The starting design is a helical minibinder of 63 residues, modelled against a phage gp6-like head-tail connector protein from Sporolactobacillus.

Target sequence: MPLTVDTLKSQLRIDSTDDDAFISELLAEAQDYIIHSVDSTQDISVYETHLMFDRACALLVGHWYFNRQQSYTASRMLPLDIPFGVTEIISMLRGIMIITPDPTTTSTGGGF

Starting design: SSELLLELAEYAAPRIKENIEREIKKSGKGDRKEVIGDVLERIYRNFGDNPELGEKIIRRVLA

Co-folded model of the target and the binder:
């Protein structure tokens, strides 16, 4: 099931609809960022089969959302060290994609 | 963190195993050992900046 604005709002503990368009925009940006960091030649439908893709997107959306909220508020939450494993997830997804065979095989080389 | 890397390795390893089996079937000559060696080498290269993750993946792929 693909990641939704409602799911993100639940994870971020957002109760109002005031930021729905902003969160939707952040999600689209996160998806684009991950795809271009891993393999831009693969369709988003491939990425949507990976729960770790959704997790990386959620981490990015939360990171970008909270950074804006934190810079606006006078009080900083001590746990600014919210786990941020996006780089590790990107590296792992790239590993999966790199090991997938290149679709441009030399068909003439397969003679028998 | 170490817990994150374990989780990622558990996620990646079965998918990589599936890719290896697919490649072995395509090779046709029973070059299982050569295909596995090639995949392990690609893992080491891809995870040069994160060798702990690469090691955890390799252990699970070979298990």
């Amino acid at each position: 099931m693909p990641l939704t604005v409602d799911t993100l709002k639940s994870q971020l503990r957002i109760d109002s609809t005031d930021d729905d368009a902003f969160i939707s925009e952040l999600l689209a940006e996160a998806q684009d960022y991950i795809i271009h960091s891993v393999d831009s030649t693969q369709d988003i439908s491939v990425y949507e089969t990976h729960l770790m893709f959704d997790r990386a997107c959620a981490l990015l959306v939360g990171h970008w959302y909270f950074n804006r909220q934190q810079s606006y508020t006078a009080s900083r939450m001590l746990p600014l060290d919210i786990p941020f494993g996006v780089t590790e997830i990107i590296s792992m997804l790239r590993g999966i994609m790199i090991i997938t065979p290149d679709p441009t095989t030399t068909s003439t080389g397969g003679g028998f | 963190s170490s817990e994150l890397l374990l989780e990622l390795a558990e996620y990646a390893a079965p998918r990589i195993k599936e890719n290896i089996e697919r490649e072995i079937k395509k090779s046709g000559k029973g070059d299982r050992k050569e295909v596995i060696g090639d995949v392990l080498e690609r893992i080491y290269r891809n995870f040069g900046d994160n060798p702990e993750l690469g090691e955890k993946i390799i252990r699970r792929v070979l298990a």

The binder's first helix lays L8, Y11 and A12 across a largely nonpolar patch formed by the target's M52, I89, M92 and I96, while its E7 makes a salt bridge with target R55. From the second helix, I43, N46 and F47 meet the target between S91 and I99. All structures and binding outcomes here come from computation, and none has been measured.

## Candidate 1: Y11E

Y11, in the binder's first helix, lies against target H50, M52, M92 and I96, and hydrogen-bonds to H50 and the L51 backbone. With glutamate there, predicted affinity is far lower, and the starting design remains the baseline. No reliable pose emerges, probably because a short, charged side chain cannot replace a ring covering nonpolar surface.

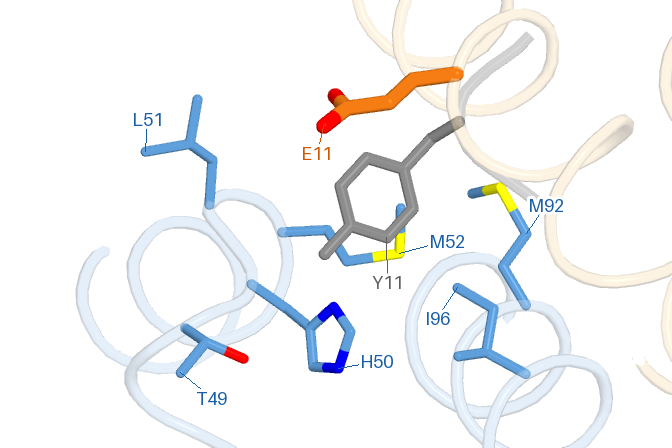
Y11E near target H50, M52, M92 and I96, with the old side chain gray, the new one orange and target residues blue. Here and below, any dashes link polar atoms that lie close in one sampled model; some don't hold up in repeat predictions, and the text doesn't count them.

## Candidate 2: F47M/N50H

F47, in the second helix, rests on target S91, M92 and G95, while N50, in the following loop, only grazes target E88. Computed binding goes up, and this pair becomes the baseline.

M47 contacts target S91 and hydrogen-bonds to it through the backbone, and the binder's new H50 lies against target T87, E88 and S91. Binder R42 gains contact with target I98 and L53 with M92, while N46 loses its hydrogen bond to the S91 backbone. The wider contact may explain the gain, but neither substitution can be credited alone.

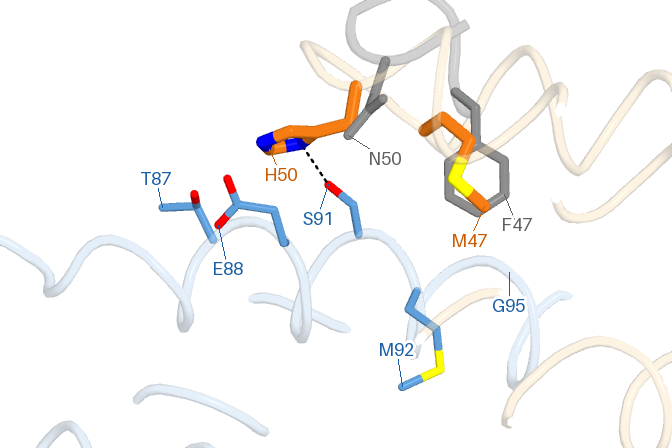
F47M/N50H with target T87, E88, S91, M92 and G95.

## Candidate 3: R15K

R15, in the first helix, touches target I96. The lysine variant scores below the baseline. K15 meets target H50 instead, which suggests that arginine's reach or shape matters beyond its charge.

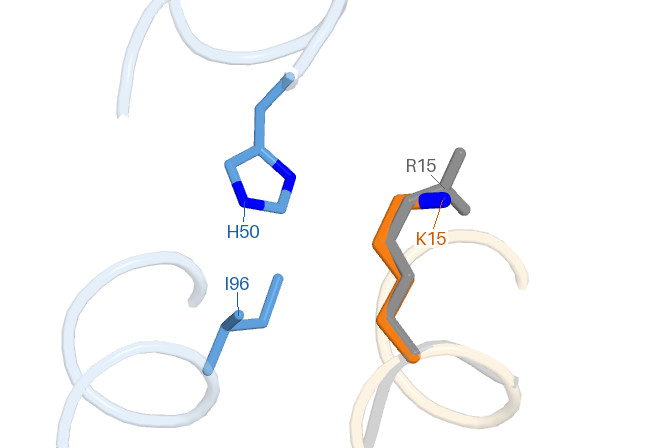
R15K with target H50 and I96.

## Candidate 4: R15Q/N19R

R15 touches target I96, and N19, a turn further on, hydrogen-bonds to that residue's backbone and contacts I99. Predicted affinity is lower. Q15 hydrogen-bonds to target H50, R19 moves to T100, and binder M47 gains G95. These contacts apparently do not repay the two positions' lost hold on I96.

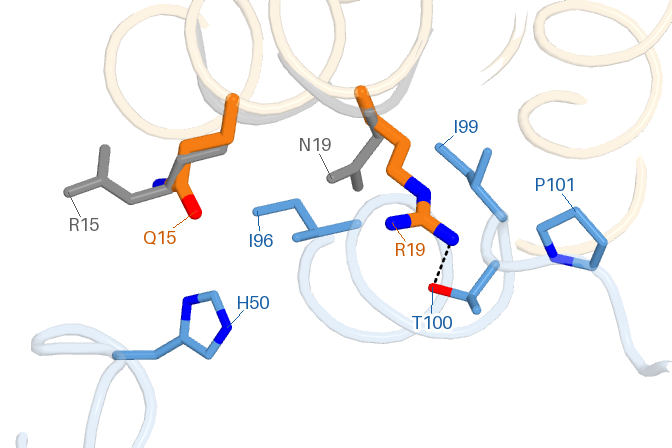
R15Q/N19R with target H50, I96, I99 and T100.

## Candidate 5: N19H/L53Y

N19 engages target I96 and I99, while L53, in the third helix, sits on S91 and M92. Computed binding goes down sharply. Y53 keeps the same partners, but H19 retains only I99. Binder N46 gains target R94, while I16, V39 and R42 lose interactions with I96, I99 and the I98 backbone, respectively. Either larger ring could be disturbing the fit.

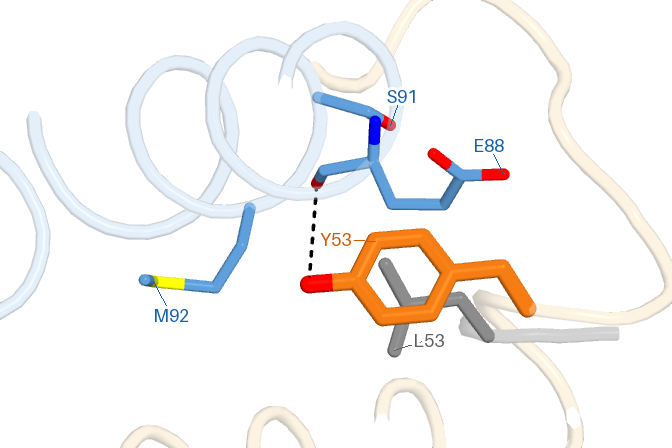
L53Y with target E88, S91 and M92.

## Candidate 6: E41R

E41, in the second helix, has no lasting contact with the target. This candidate scores about level with the baseline, which is kept. R41 also stays clear of the target, likely the reason a charge reversal is tolerated, although binder L53 loses touch with target M92.

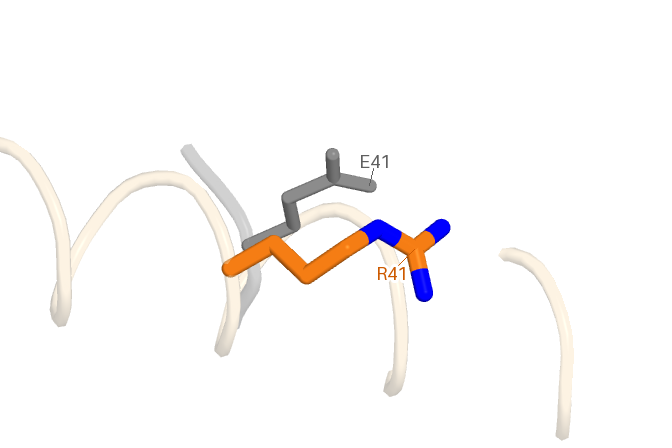
E41R, with no target residue near enough to draw.

## Candidate 7: L8K

L8, in the first helix, nestles among target M52, E88, I89 and M92. With lysine, predicted affinity is much lower, and the model finds no dependable placement. Burying a charge among mostly nonpolar side chains is the likely cost, even with E88 nearby.

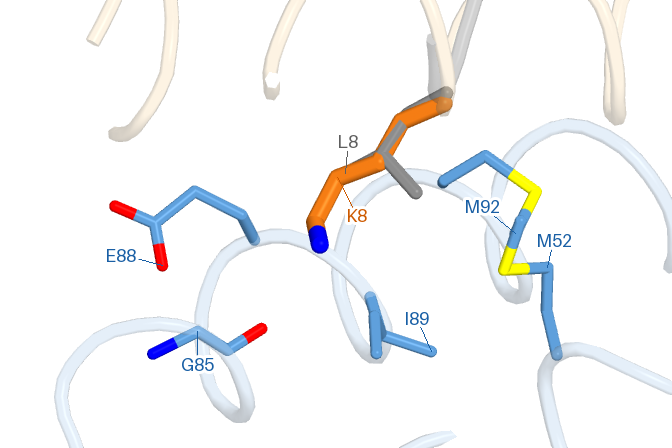
L8K laid onto the earlier design's pose, with target M52, E88, I89 and M92.

## Candidate 8: L53R

Binder L53 rests on target S91 and M92. Arginine here scores far below the baseline and leaves the pose uncertain. A long, charged side chain is presumably a poor substitute for leucine beside a methionine.

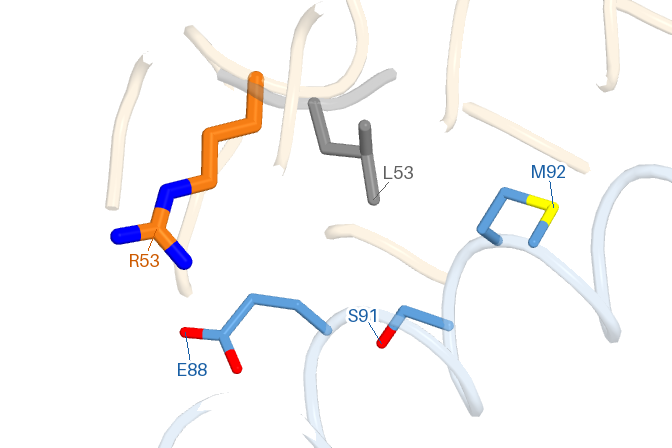
L53R laid onto the earlier design's pose, with target E88, S91 and M92.

## Candidate 9: E7H/N19Q

Binder E7 touches target M52 and pairs with R55, while N19 bonds to the I96 backbone and contacts I99. Computed binding goes down. H7 keeps M52 but loses the salt bridge, and the longer Q19 shifts its hydrogen bond to the I99 backbone, also touching T100. Binder I16 and R42 lose packing against target I96 and I98. Either displaced polar interaction could contribute.

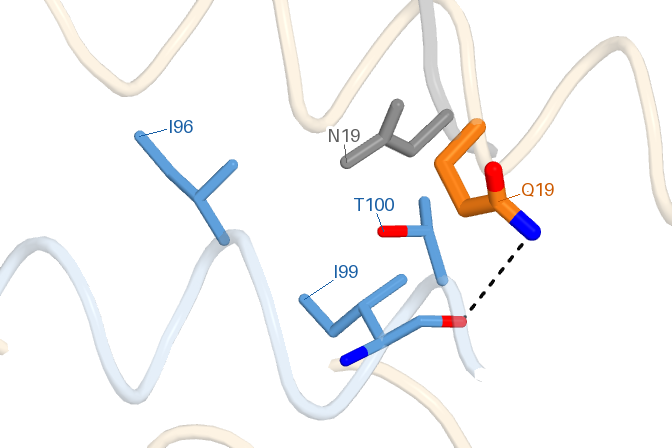
N19Q with target I96, I99 and T100.

## Candidate 10: I16F/L53Y

I16, in the first helix, lies against target G95 and I96, and L53 against S91 and M92. Predicted affinity is far lower, with no trustworthy pose. The aromatic rings may be too bulky, though their effects cannot be separated. Both candidates containing L53Y have fared very poorly.

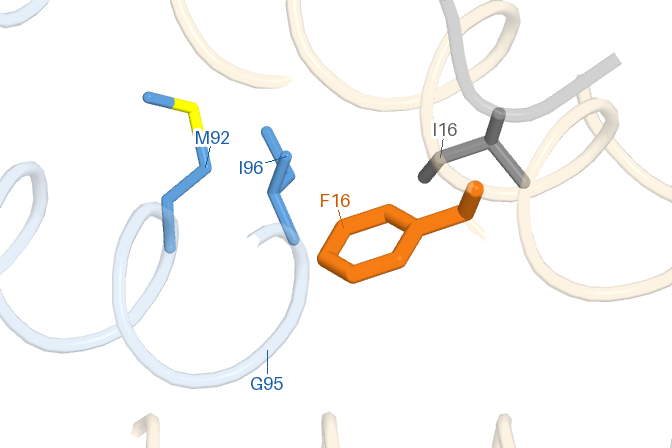
I16F with target M92, G95 and I96.

## Candidate 11: Y11F/H50T

Binder Y11 covers the nonpolar patch and hydrogen-bonds to target H50 and L51, while the binder's own H50 contacts target T87, E88 and S91. The pair scores far below the baseline, and its placement is unresolved. Losing the tyrosine hydroxyl may be costly, but the shorter threonine could also be responsible.

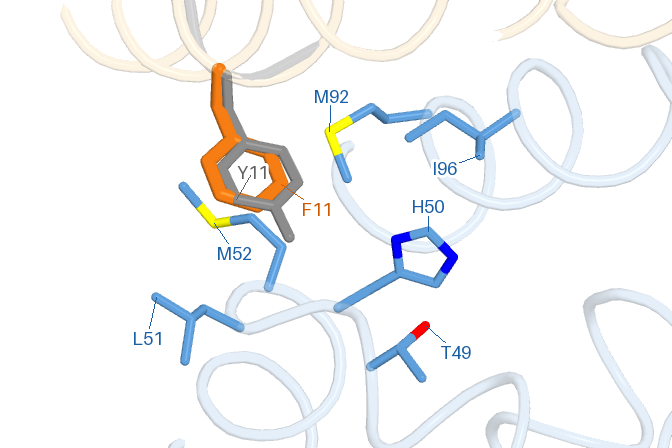
Y11F with target H50, L51, M52, M92 and I96.

## Candidate 12: M47Y

Binder M47 contacts target S91 and makes a backbone hydrogen bond to it. With tyrosine, computed binding goes down. Y47 touches S91 and M92 but lacks that bond, and binder N46 bonds to the S91 backbone again. Flexible methionine may let the helix settle better than a rigid ring does.

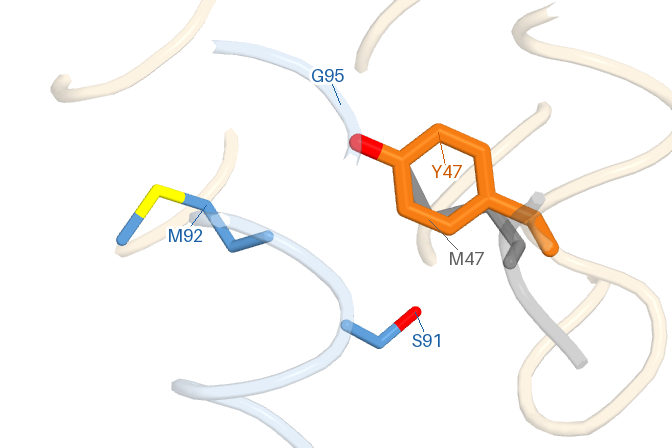
M47Y with target S91, M92 and G95.

## Candidate 13: M47F/E52K

M47 sits on target S91, whereas E52, in the third helix, makes no persistent target contact. Predicted affinity is lower. F47 regains target M92 and G95 without methionine's backbone bond, and K52 stays clear. Binder N46 picks up target S91 and R94, and N19 gains T100, but L4 loses E88 and L53 loses M92. This echoes the tyrosine result, although E52K may contribute.

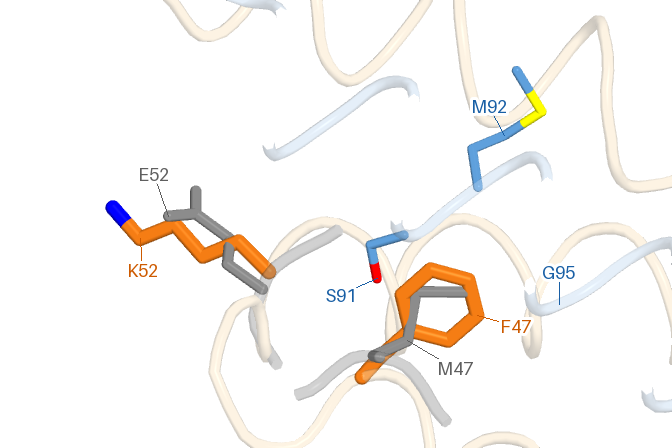
M47F/E52K with target S91, M92 and G95.

## Candidate 14: L5V/K26I

In the first helix, L5 touches target E88 and K26 has no stable target partner. The candidate scores below the baseline. Neither new residue holds a contact, though binder H50 gains a hydrogen bond to the target's T87 backbone. Valine may be too short to reach E88, or the two β-branched residues may suit the helix less well.

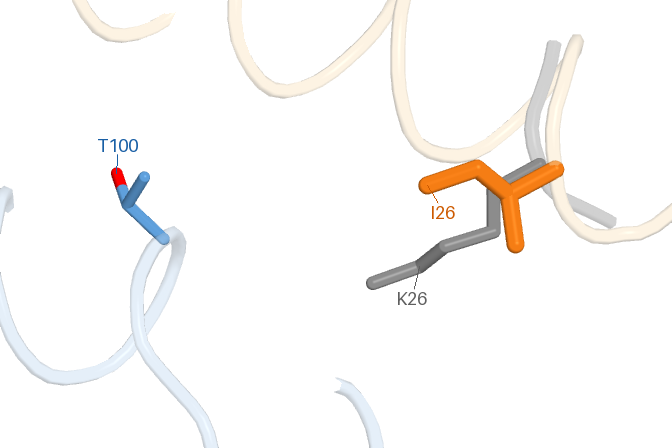
K26I with target T100.

## Candidate 15: L53A

L53 contacts target S91 and M92. With alanine, computed binding goes down steeply and no convincing pose remains. Since smaller, charged and aromatic replacements all appear in much poorer candidates, the position seems to need a medium-sized nonpolar side chain, perhaps also to support the binder's fold.

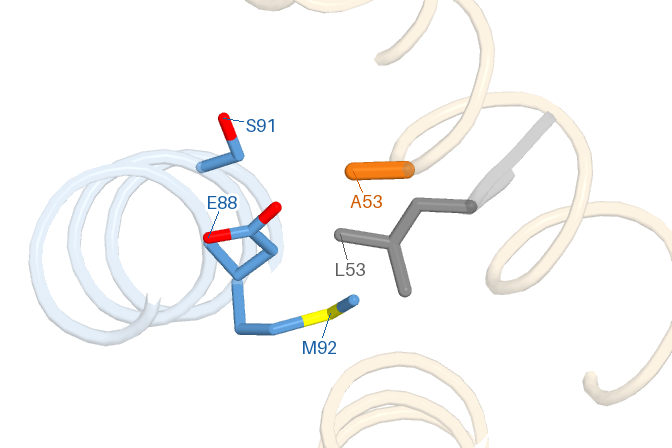
L53A with target E88, S91 and M92.

## Candidate 16: H50Q

The binder's H50 lies against target T87, E88 and S91. Predicted affinity is essentially unchanged, and the baseline stays. Q50 keeps E88 and S91, and binder D49 gains a hydrogen bond to S91. A polar side chain of similar reach appears sufficient.

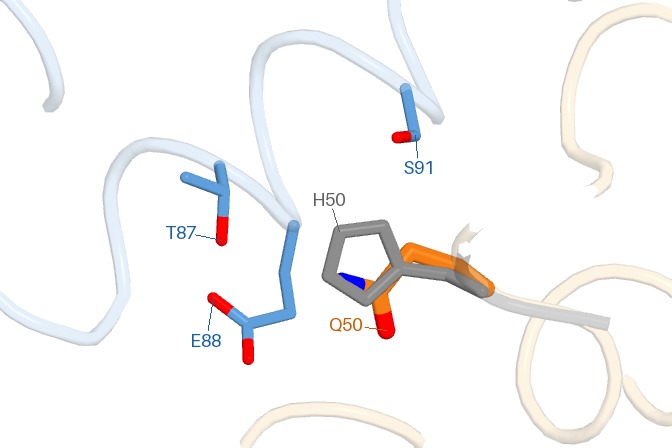
H50Q with target T87, E88 and S91.

## Candidate 17: N46A

N46, in the second helix, touches target I98. The alanine variant scores far above the baseline and replaces it, carrying F47M/N50H forward.

A46 rests against target R94, and binder D49 forms a salt bridge with that arginine. Binder M47 also gains target G95, and R22 reaches D102. Removing the amide plausibly makes room for closer packing and the charge pair, and alanine's preference for helices may help.

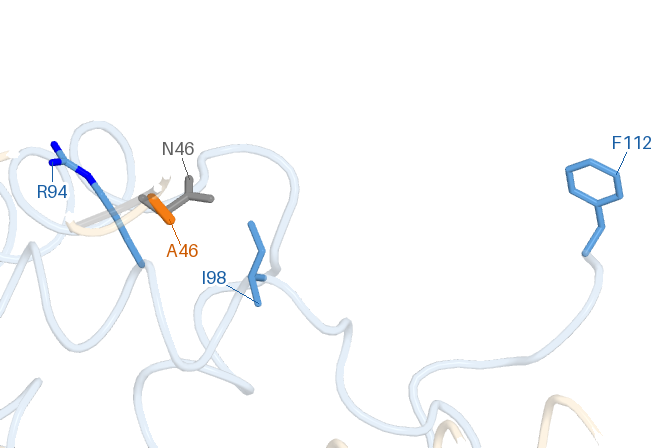
N46A with target R94, I98 and F112.

## Candidate 18: Y11E/E34K

Binder Y11 still spans target H50, M52, M92 and I96 and bonds to the L51 backbone, while E34, in the second helix, has no regular target contact. Predicted affinity is far lower than the new baseline's, and the pose is unreliable. Y11E alone had a similar effect earlier, so it is the probable cause.

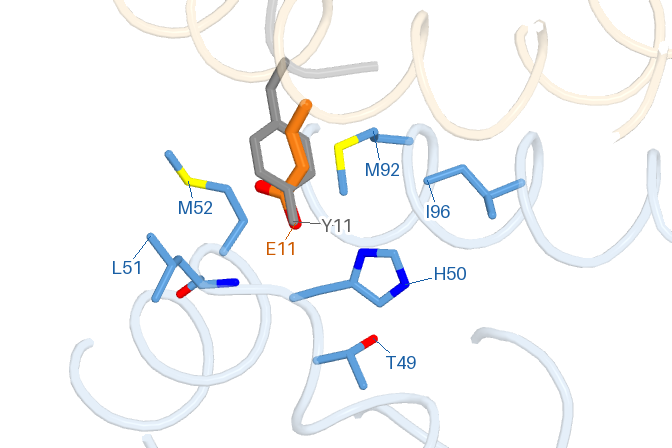
Y11E with target H50, L51, M52, M92 and I96.

## What the target favors

The best design is candidate 17, N46A/F47M/N50H relative to the start, with far higher predicted affinity and a confidently modelled interface.

Final design: SSELLLELAEYAAPRIKENIEREIKKSGKGDRKEVIGDVLERIYRAMGDHPELGEKIIRRVLA

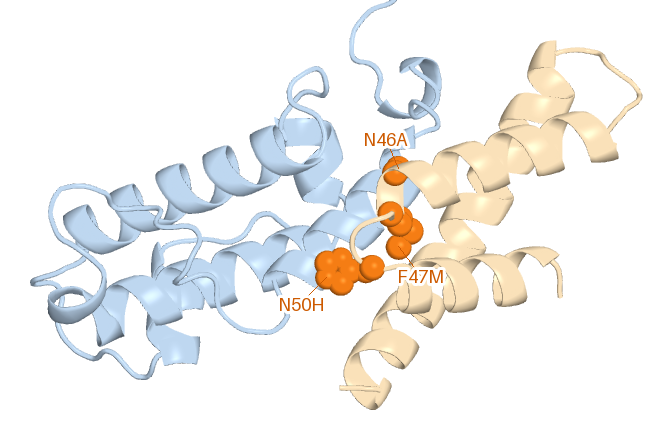
The final complex, with the target pale blue, the binder pale orange and side chains that differ from the start as orange spheres.

The predictions favor nonpolar cover for the target's M52, I89, M92 and I96, supplied by binder L8, Y11 and L53, with A12 and I16 alongside. Tyrosine at 11 adds hydrogen bonds to target H50 and the L51 backbone. Along the target's S91 to G95 stretch, they favor small alanine at binder position 46 and flexible methionine at 47, with histidine or glutamine at 50 beside target E88 and S91.

Around this core, the preferred design retains L5 and R15, uses N19 and R42 to bond to the target backbone at I96 and I98, and pairs E7 with target R55 and D49 with target R94. These polar bonds were not tested individually, so their separate worth is uncertain. The predictions argue most strongly against charge at binder positions 8, 11 and 53 and against shrinking L53, and more tentatively against aromatic rings at 47 and 53.